# A minibinder against TsaE: review of the interface

Target, the tRNA threonylcarbamoyladenosine biosynthesis protein TsaE from Pseudomonadota: MNVFLADEAETLAFAGRFFAERVRPGWVVYLHGQLGAGKTTFVRGCLRATGYQGIVKSPTYTLVEEYRLDNGLTLYHFDLYRLNDSSELEWMGIRDYFRPDSIAFIEWPERGAGLLPAPDAEVALKPQGQGRVIGLTEASSTTAD

Starting design, a minibinder of 72 residues: NIEEEVEKAYRELMEEMKIFMELSKDPEEHKAVYKYIRDKIRKAKESDDPEVVKKAQEKAIEEIRELVKQLQ

Structure prediction before any mutation:
Amino acid sequence: MNVFLADEAETLAFAGRFFAERVRPGWVVYLHGQLGAGKTTFVRGCLRATGYQGIVKSPTYTLVEEYRLDNGLTLYHFDLYRLNDSSELEWMGIRDYFRPDSIAFIEWPERGAGLLPAPDAEVALKPQGQGRVIGLTEASSTTAD
Amino acid sequence: NIEEEVEKAYRELMEEMKIFMELSKDPEEHKAVYKYIRDKIRKAKESDDPEVVKKAQEKAIEEIRELVKQLQ
Repeated sequence: MNVFLADEAETLAFAGRFFAERVRPGWVVYLHGQLGAGKTTFVRGCLRATGYQGIVKSPTYTLVEEYRLDNGLTLYHFDLYRLNDSSELEWMGIRDYFRPDSIAFIEWPERGAGLLPAPDAEVALKPQGQGRVIGLTEASSTTAD
Repeated sequence: NIEEEVEKAYRELMEEMKIFMELSKDPEEHKAVYKYIRDKIRKAKESDDPEVVKKAQEKAIEEIRELVKQLQ
């Protein structure tokens, strides 16, 4: 689906609804878009839906930030923009982060191609005027029902 | 500018890390050392001062070089 969001406030609200209504434990979400397109704002909106009130910044030079949620889940926010070598993902043991009790949001997932799990959802943000267009795609479940 | 210097320091740190990881053959040690370095950078970022981040990365370079020497 594609949706236009006029500003940061609408982006935060949309992300909060997406997180509350769609995201489930164990999900991996890919975030696509150029620098400044709103990827980190989207993650912030998701975290606010959990009640988190702190600062949310892209994990530049740290690759991942961890947020322990009140319901016992852990949200991992990855930013692979500055990934120097894919070996860094092996060094950090990136596969250990994708657990049934975690939720992962990954900015610049193409930088980690081959080492990341398939996404449950993909969010593409594209600037348009003073706002942005968000494309949202969920992976098909093989559930027949 | 300082943002370019921070990025350069990060690349140098990762090159030293690569040397260390090639000498150390233990994946659990890889994860522990990488986490240690990442946590130092994260703490430096709390200051919102890129100069503090750069210095943390430079200190980390020194620490990794020392580990490399111990393995050689």

The site on TsaE had two parts. One was a loop and strand running from K57 to E65, with the aromatic Y61 in the middle. The other ran from R82 to Y97, where the helical residues W91 and M92 offered a hydrophobic surface among the acidic D85, E88 and D96. The binder laid its first two helices across both parts.

Each mutant was made from the best design so far and compared with it. All structures and outcomes here came from computational prediction, and none was measured in an assay.

## Helix 2 and the contacts around target N84

The first mutant carried H30I, in helix 2, where the histidine only grazed target W91. This variant was predicted to be a weaker binder than the starting design. The isoleucine did pack against W91, but the neighbouring binder residue K31 lost its backbone hydrogen bond to that tryptophan. The branched side chain may have shifted the helix enough to trade a well-placed polar bond for a less useful hydrophobic contact.

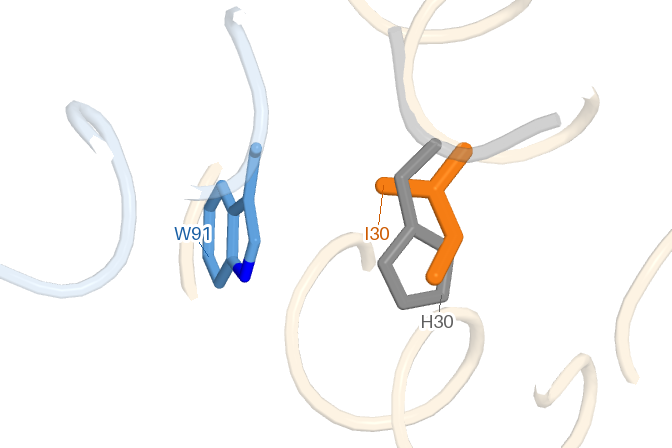
H30I beside target W91, with the old side chain in gray, the new one in orange and the target in blue. These views use one predicted model apiece and draw its polar contacts as dashes; a bond that most other predictions lack is treated as absent in the text.

R42K changed a helix 2 arginine that rested against target E65. Taken on its own, it appeared to disfavor binding in the model. The lysine kept that contact and added a salt bridge to E65, while binder I41 came away from target Y61. An exposed ion pair competes with water, so it may have been worth less than the lost packing.

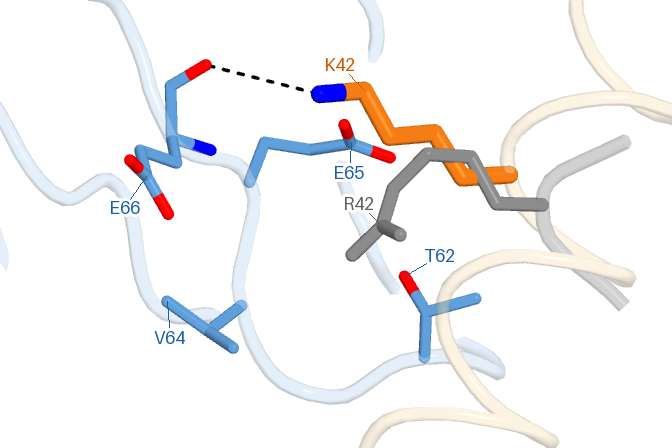
R42K with target T62, V64, E65 and E66.

In helix 1, R11Q replaced an arginine that made only glancing contact with target N84. As far as predicted binding went, the substitution was about neutral, and it was not kept. The glutamine found no lasting partner, although binder E7 gained a hydrogen bond to target Y61. The arginine had probably contributed little.

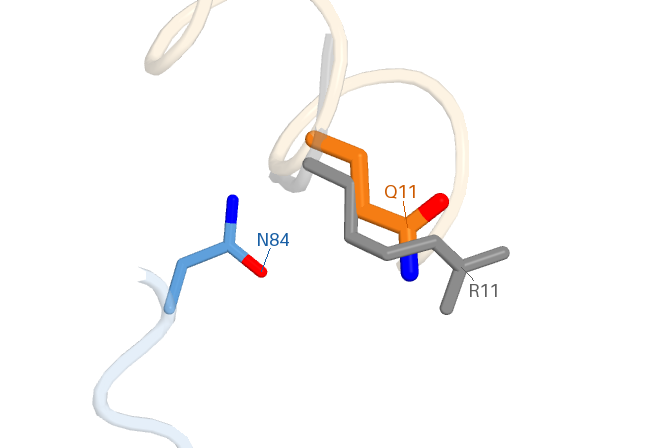
R11Q near target N84.

R38L altered a helix 2 arginine that lay against target T62 and V64 and hydrogen-bonded to Y97. The variant was computed to bind more weakly than the starting design. Of those partners the leucine reached only T62, and binder I41 again lost target Y61. Leucine can mimic part of an arginine's aliphatic stem, but this position seemed to benefit from the longer reach or the polar tip.

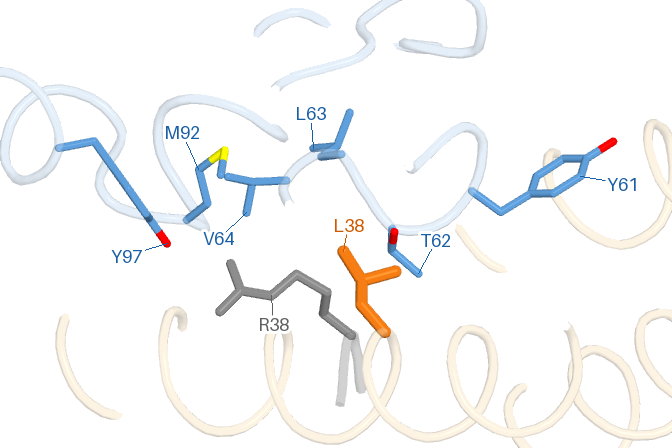
R38L among target Y61, T62, L63, V64, M92 and Y97.

M14D put an aspartate in helix 1 where methionine had packed against target N84 and E88. By itself, it appeared to disfavor predicted binding strongly. The binder could no longer be placed reliably on the target, so no new contacts could be read. A likely cause was the exchange of a flexible nonpolar side chain for a short, negatively charged one beside the acidic E88.

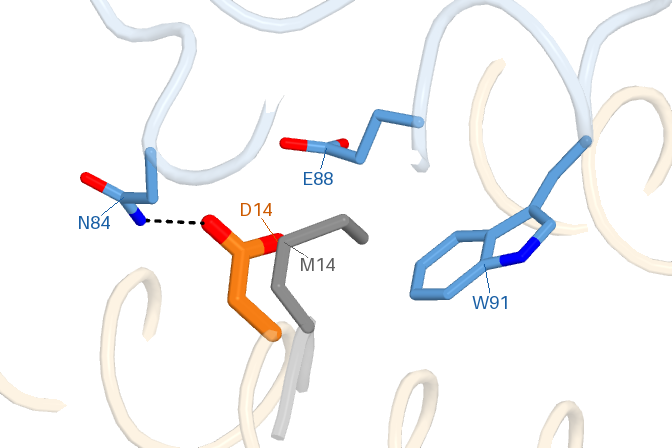
M14D with target N84, E88 and W91.

The next mutant combined R11Y+A32K. Binder R11 only brushed target N84, and A32, in helix 2, had no consistent contact with the target. For modelled binding the pair was beneficial, and it became the best design so far. The new tyrosine packed against target R82 and N84, and binder E15 gained a hydrogen bond to N84, while K32 stayed clear of the target. In exchange, binder Y10 lost its hydrogen bond to target E88, binder Y34 left target L63, and binder R42 left target E65.

The broad tyrosine ring plausibly supplied packing that neither arginine nor glutamine had. Neither substitution was tested alone, however, so the gain belonged to the pair.

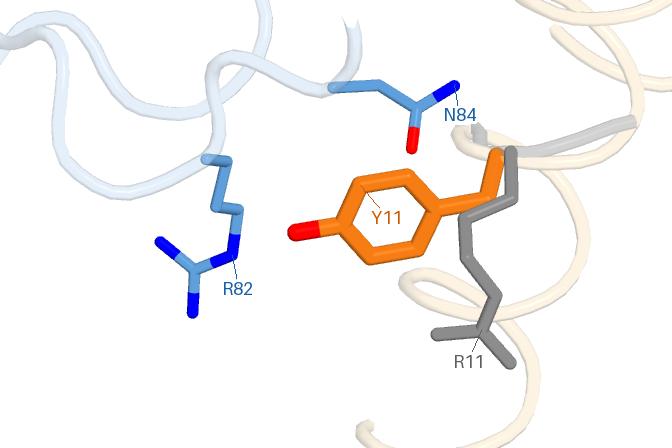
R11Y, from R11Y+A32K, with target R82 and N84.

## Helix 2 between target Y61 and W91

I41T, made on the R11Y+A32K design, changed a helix 2 isoleucine that sat against target Y61 and T62. This variant was predicted to be a far weaker binder than the best design so far. The threonine hardly reached either residue, and the effects spread: binder Y10 lost target Y61, binder Y11 lost target R82, and binder K45 lost its bond to the backbone of target T60. Y10 did regain its hydrogen bond to target E88. The isoleucine's nonpolar bulk probably helped seat both helices against the Y61 loop, which the smaller, polar threonine could not do.

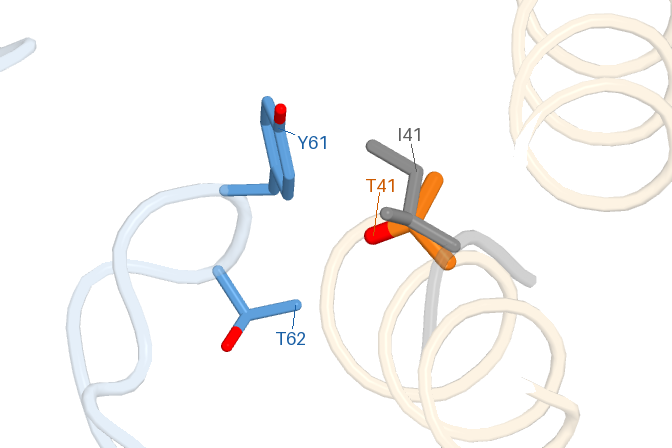
I41T against target Y61 and T62.

Y34F removed the hydroxyl from a helix 2 tyrosine that, at this stage, packed against target W91 and M92. Taken on its own, it appeared to favor binding in the prediction, and it was carried forward with R11Y+A32K. The phenylalanine kept both contacts and recovered target L63, and binder R42 returned to target E65. A ring without the hydroxyl may have settled more easily among these hydrophobic side chains, having no polar group to strip of water.

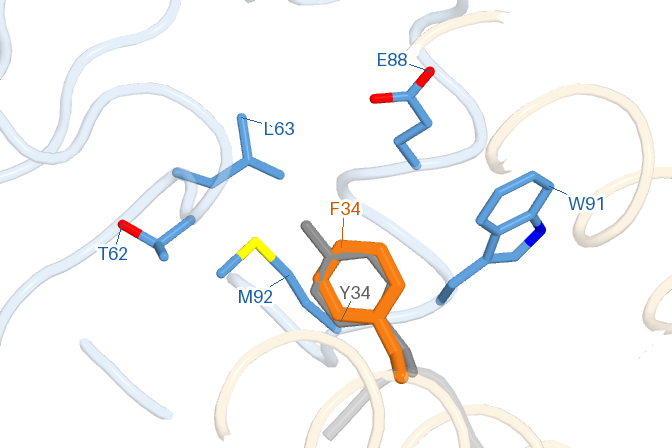
Y34F among target T62, L63, E88, W91 and M92.

K31G removed a helix 2 lysine that packed against target M92 and G93, formed a salt bridge with D96, and shared a backbone-to-backbone hydrogen bond with W91. In terms of expected binding, it was highly detrimental. The glycine retained only a faint contact with W91. Losing the side chain's packing and charge was the likely cause, and glycine's flexibility may also have loosened the helix.

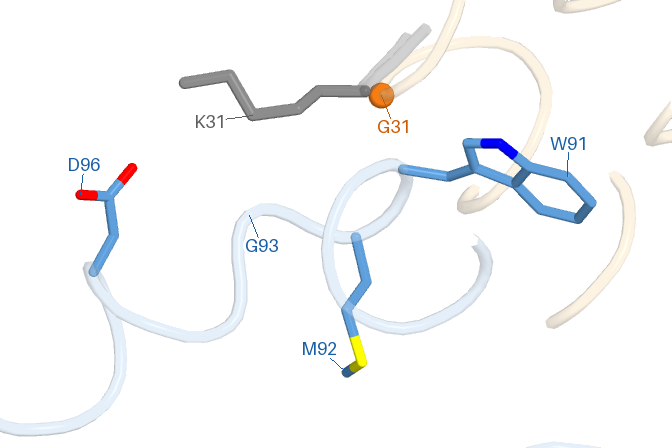
K31G with target W91, M92, G93 and D96.

V6I+K45G altered both helices near the target's Y61 loop. Binder V6 touched Y61 itself, and binder K45 hydrogen-bonded to the backbone of target S58 and T60. The double mutant was modelled as a weaker binder than the best design so far. I6 still touched Y61, but G45 made no lasting contact. Binder I41 lost target Y61 and binder D48 lost its salt bridge to target K57, although binder E7 gained packing against target R82. The pattern suggested that the loop had been released by removal of the lysine, but an effect of V6I could not be excluded.

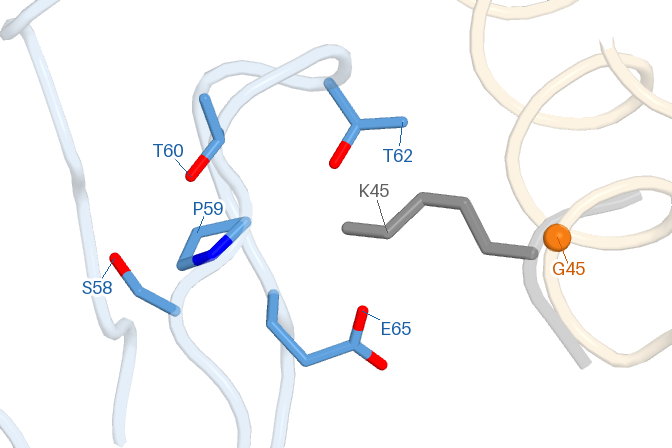
K45G, from V6I+K45G, with target S58, P59, T60, T62 and E65.

F34V replaced the binder ring that lay against target L63, W91 and M92. On its own, it appeared to weigh heavily against binding in the model. No dependable arrangement of the complex emerged. Valine was probably too short to span those residues, and its β-branched shape is also less suited to a helix.

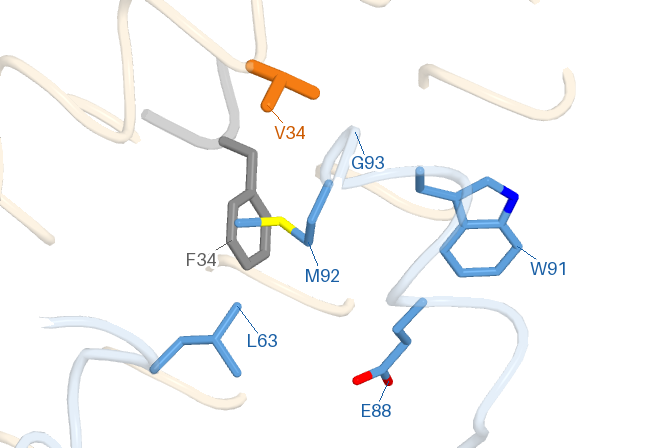
F34V with target L63, E88, W91, M92 and G93.

F34W+R42D changed the same phenylalanine together with the binder arginine that rested on target E65. As far as predicted binding went, the combination was severely detrimental. The binder's placement was again too uncertain to yield contacts. Tryptophan may have been too large for a space that accepted phenylalanine and tyrosine, and aspartate may have been repelled by E65. Either or both could have accounted for the result.

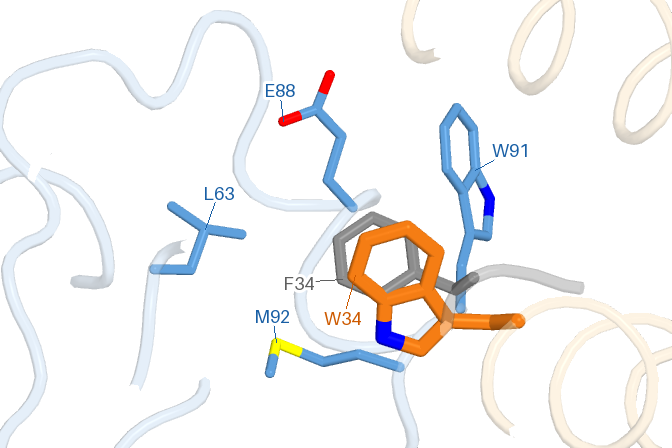
F34W, from F34W+R42D, with target L63, E88, W91 and M92.

K31A returned to the binder lysine that engaged target W91, M92, G93 and D96. The alanine variant was expected to bind far more weakly than the best design so far. Like glycine, it kept only a marginal contact with W91. Because alanine is a good helix former, flexibility alone was unlikely to explain the two results. The lysine side chain itself seemed to matter, with its stem on M92 and G93 and its charge at D96 perhaps holding the backbone hydrogen bond in place.

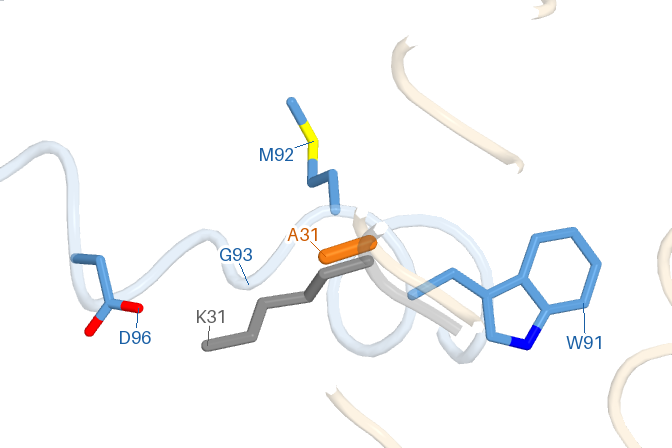
K31A with target W91, M92, G93 and D96.

K45Y placed an aromatic ring near the end of helix 2, where lysine had bonded to the backbone of target S58 and T60. Taken alone, it appeared to disfavor computed binding. The tyrosine kept a bond to the S58 backbone, packed against target K57 and Y61, and made a backbone hydrogen bond to K57, while binder E7 gained packing on target R82. However, the T60 bond was gone, and binder I41 lost Y61. The new ring may have competed with I41 for that target side chain, so that its added contacts displaced a more valuable one.

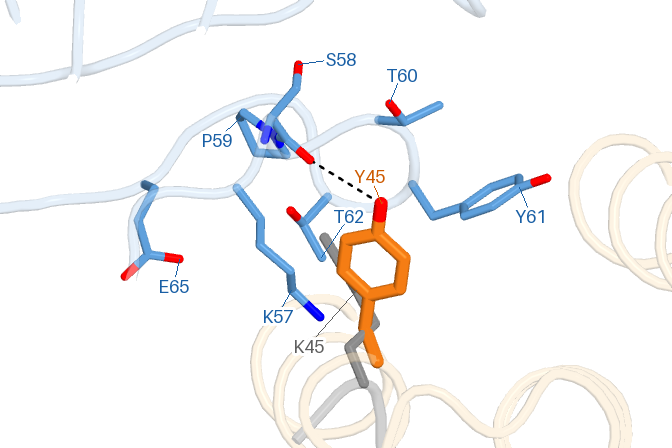
K45Y with target K57, S58, P59, T60, Y61, T62 and E65.

## Helix 1 at target W91, and the outlying helix 3

M17L exchanged a helix 1 methionine that packed against target W91. For predicted binding it was beneficial, and it joined R11Y+A32K+Y34F in the best design so far. The leucine lay against the same tryptophan, while helix 2 adjusted: binder F34 gained target E88, and binder R38 moved from target V64 and Y97 to L63 and M92. Leucine is less flexible than methionine and may have given the indole ring a better-defined surface. The shift also suggested that R38 did not strictly need its hydrogen bond to Y97.

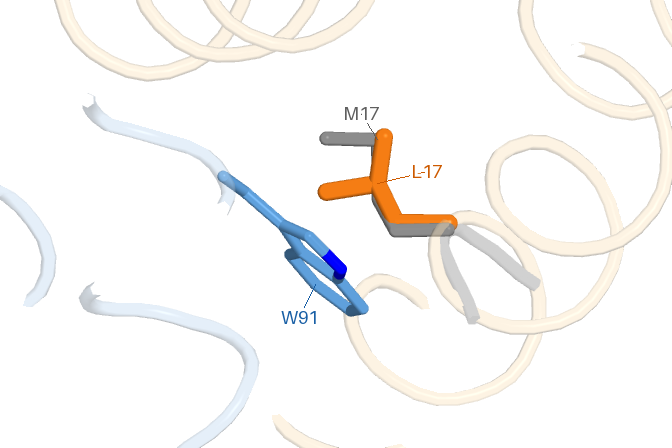
M17L against target W91.

P50L changed a proline in helix 3 that had no regular contact with the target. This variant was predicted to be a weaker binder than the best design so far. The leucine made no such contact either, yet binder F34 lost target E88, binder R38 swung from target L63 and M92 back to V64 and Y97, and binder Y10 gained target R82. Direct contacts did not explain the result. Proline often suits the start of a helix, so an indirect effect on the binder's fold was possible.

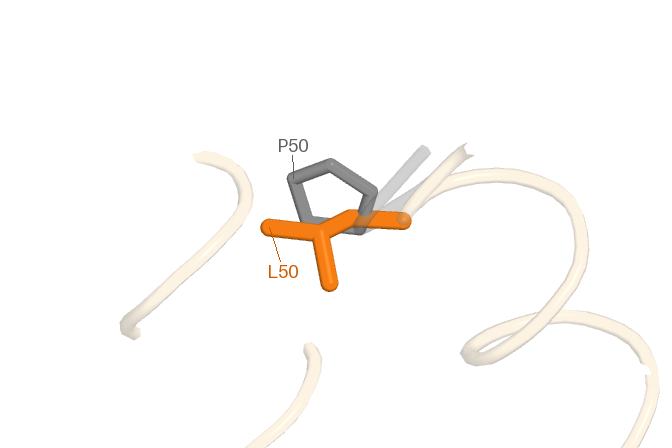
P50L, with no target residue close enough to be drawn.

L17N put an amide in place of the helix 1 leucine that lay on target W91. Taken on its own, it appeared to disfavor binding sharply in the prediction. The model gave no trustworthy position for the binder. Asparagine is close to leucine in shape but polar, so the result, set beside those for methionine and leucine, pointed to a need for a hydrophobic partner for W91.

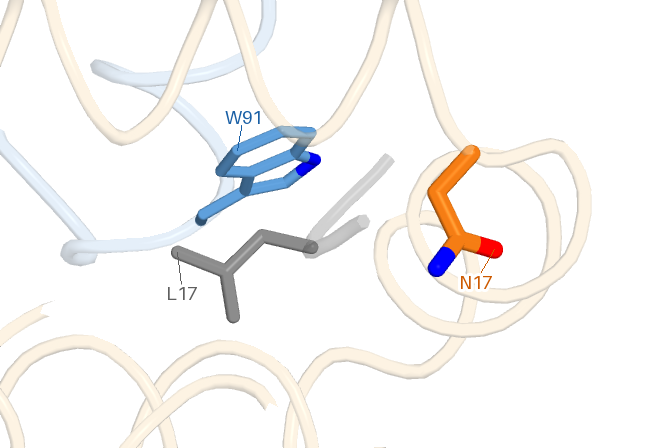
L17N beside target W91, with the variant laid onto the earlier design's pose.

## The interface as a whole

The best design overall carried R11Y+M17L+A32K+Y34F and was predicted to bind far better than the starting design.

Its sequence: NIEEEVEKAYYELMEELKIFMELSKDPEEHKKVFKYIRDKIRKAKESDDPEVVKKAQEKAIEEIRELVKQLQ

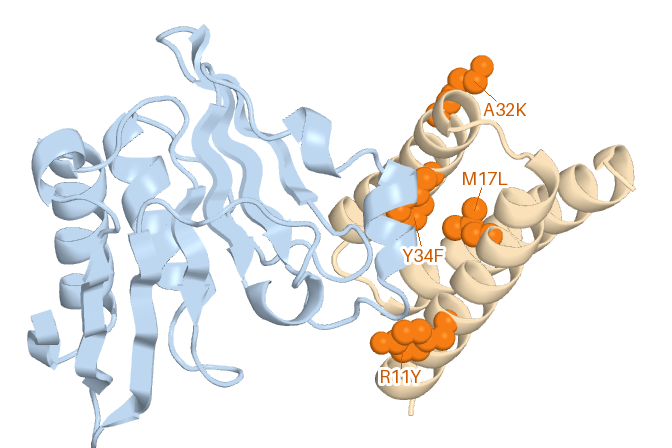
The whole final complex, with the target in pale blue, the binder in pale orange and the side chains that differ from the start as orange spheres.

The predictions favored a well-fitted hydrophobic surface around target W91 and M92. At binder position 17, leucine did better than methionine and far better than asparagine. At position 34, phenylalanine did better than tyrosine and far better than valine, while tryptophan was tried only alongside R42D. Binder K31 supplied a long, positively charged side chain that reached target D96, and neither glycine nor alanine could stand in for it. At binder position 14, beside target E88, methionine was strongly preferred to aspartate.

At the target's Y61 loop, the predictions favored nonpolar bulk at binder position 41, the long arginine side chains at 38 and 42, and a lysine at 45 to bond with the loop's backbone. Every mutant that lost the packing between position 41 and Y61 was predicted to bind more weakly, even when it gained other contacts. Near target R82 and N84, a tyrosine at binder position 11 was favored, at least in combination with K32.

The changes to avoid, on this computed evidence, were polar or acidic replacements for the binder's hydrophobic residues at 14, 17 and 41, small side chains at 31 and 34, and bulkier or branched ones that disturbed a neighbour's contact, as at 45 and 30. Binder P50 was also worth keeping, although it lay outside the interface.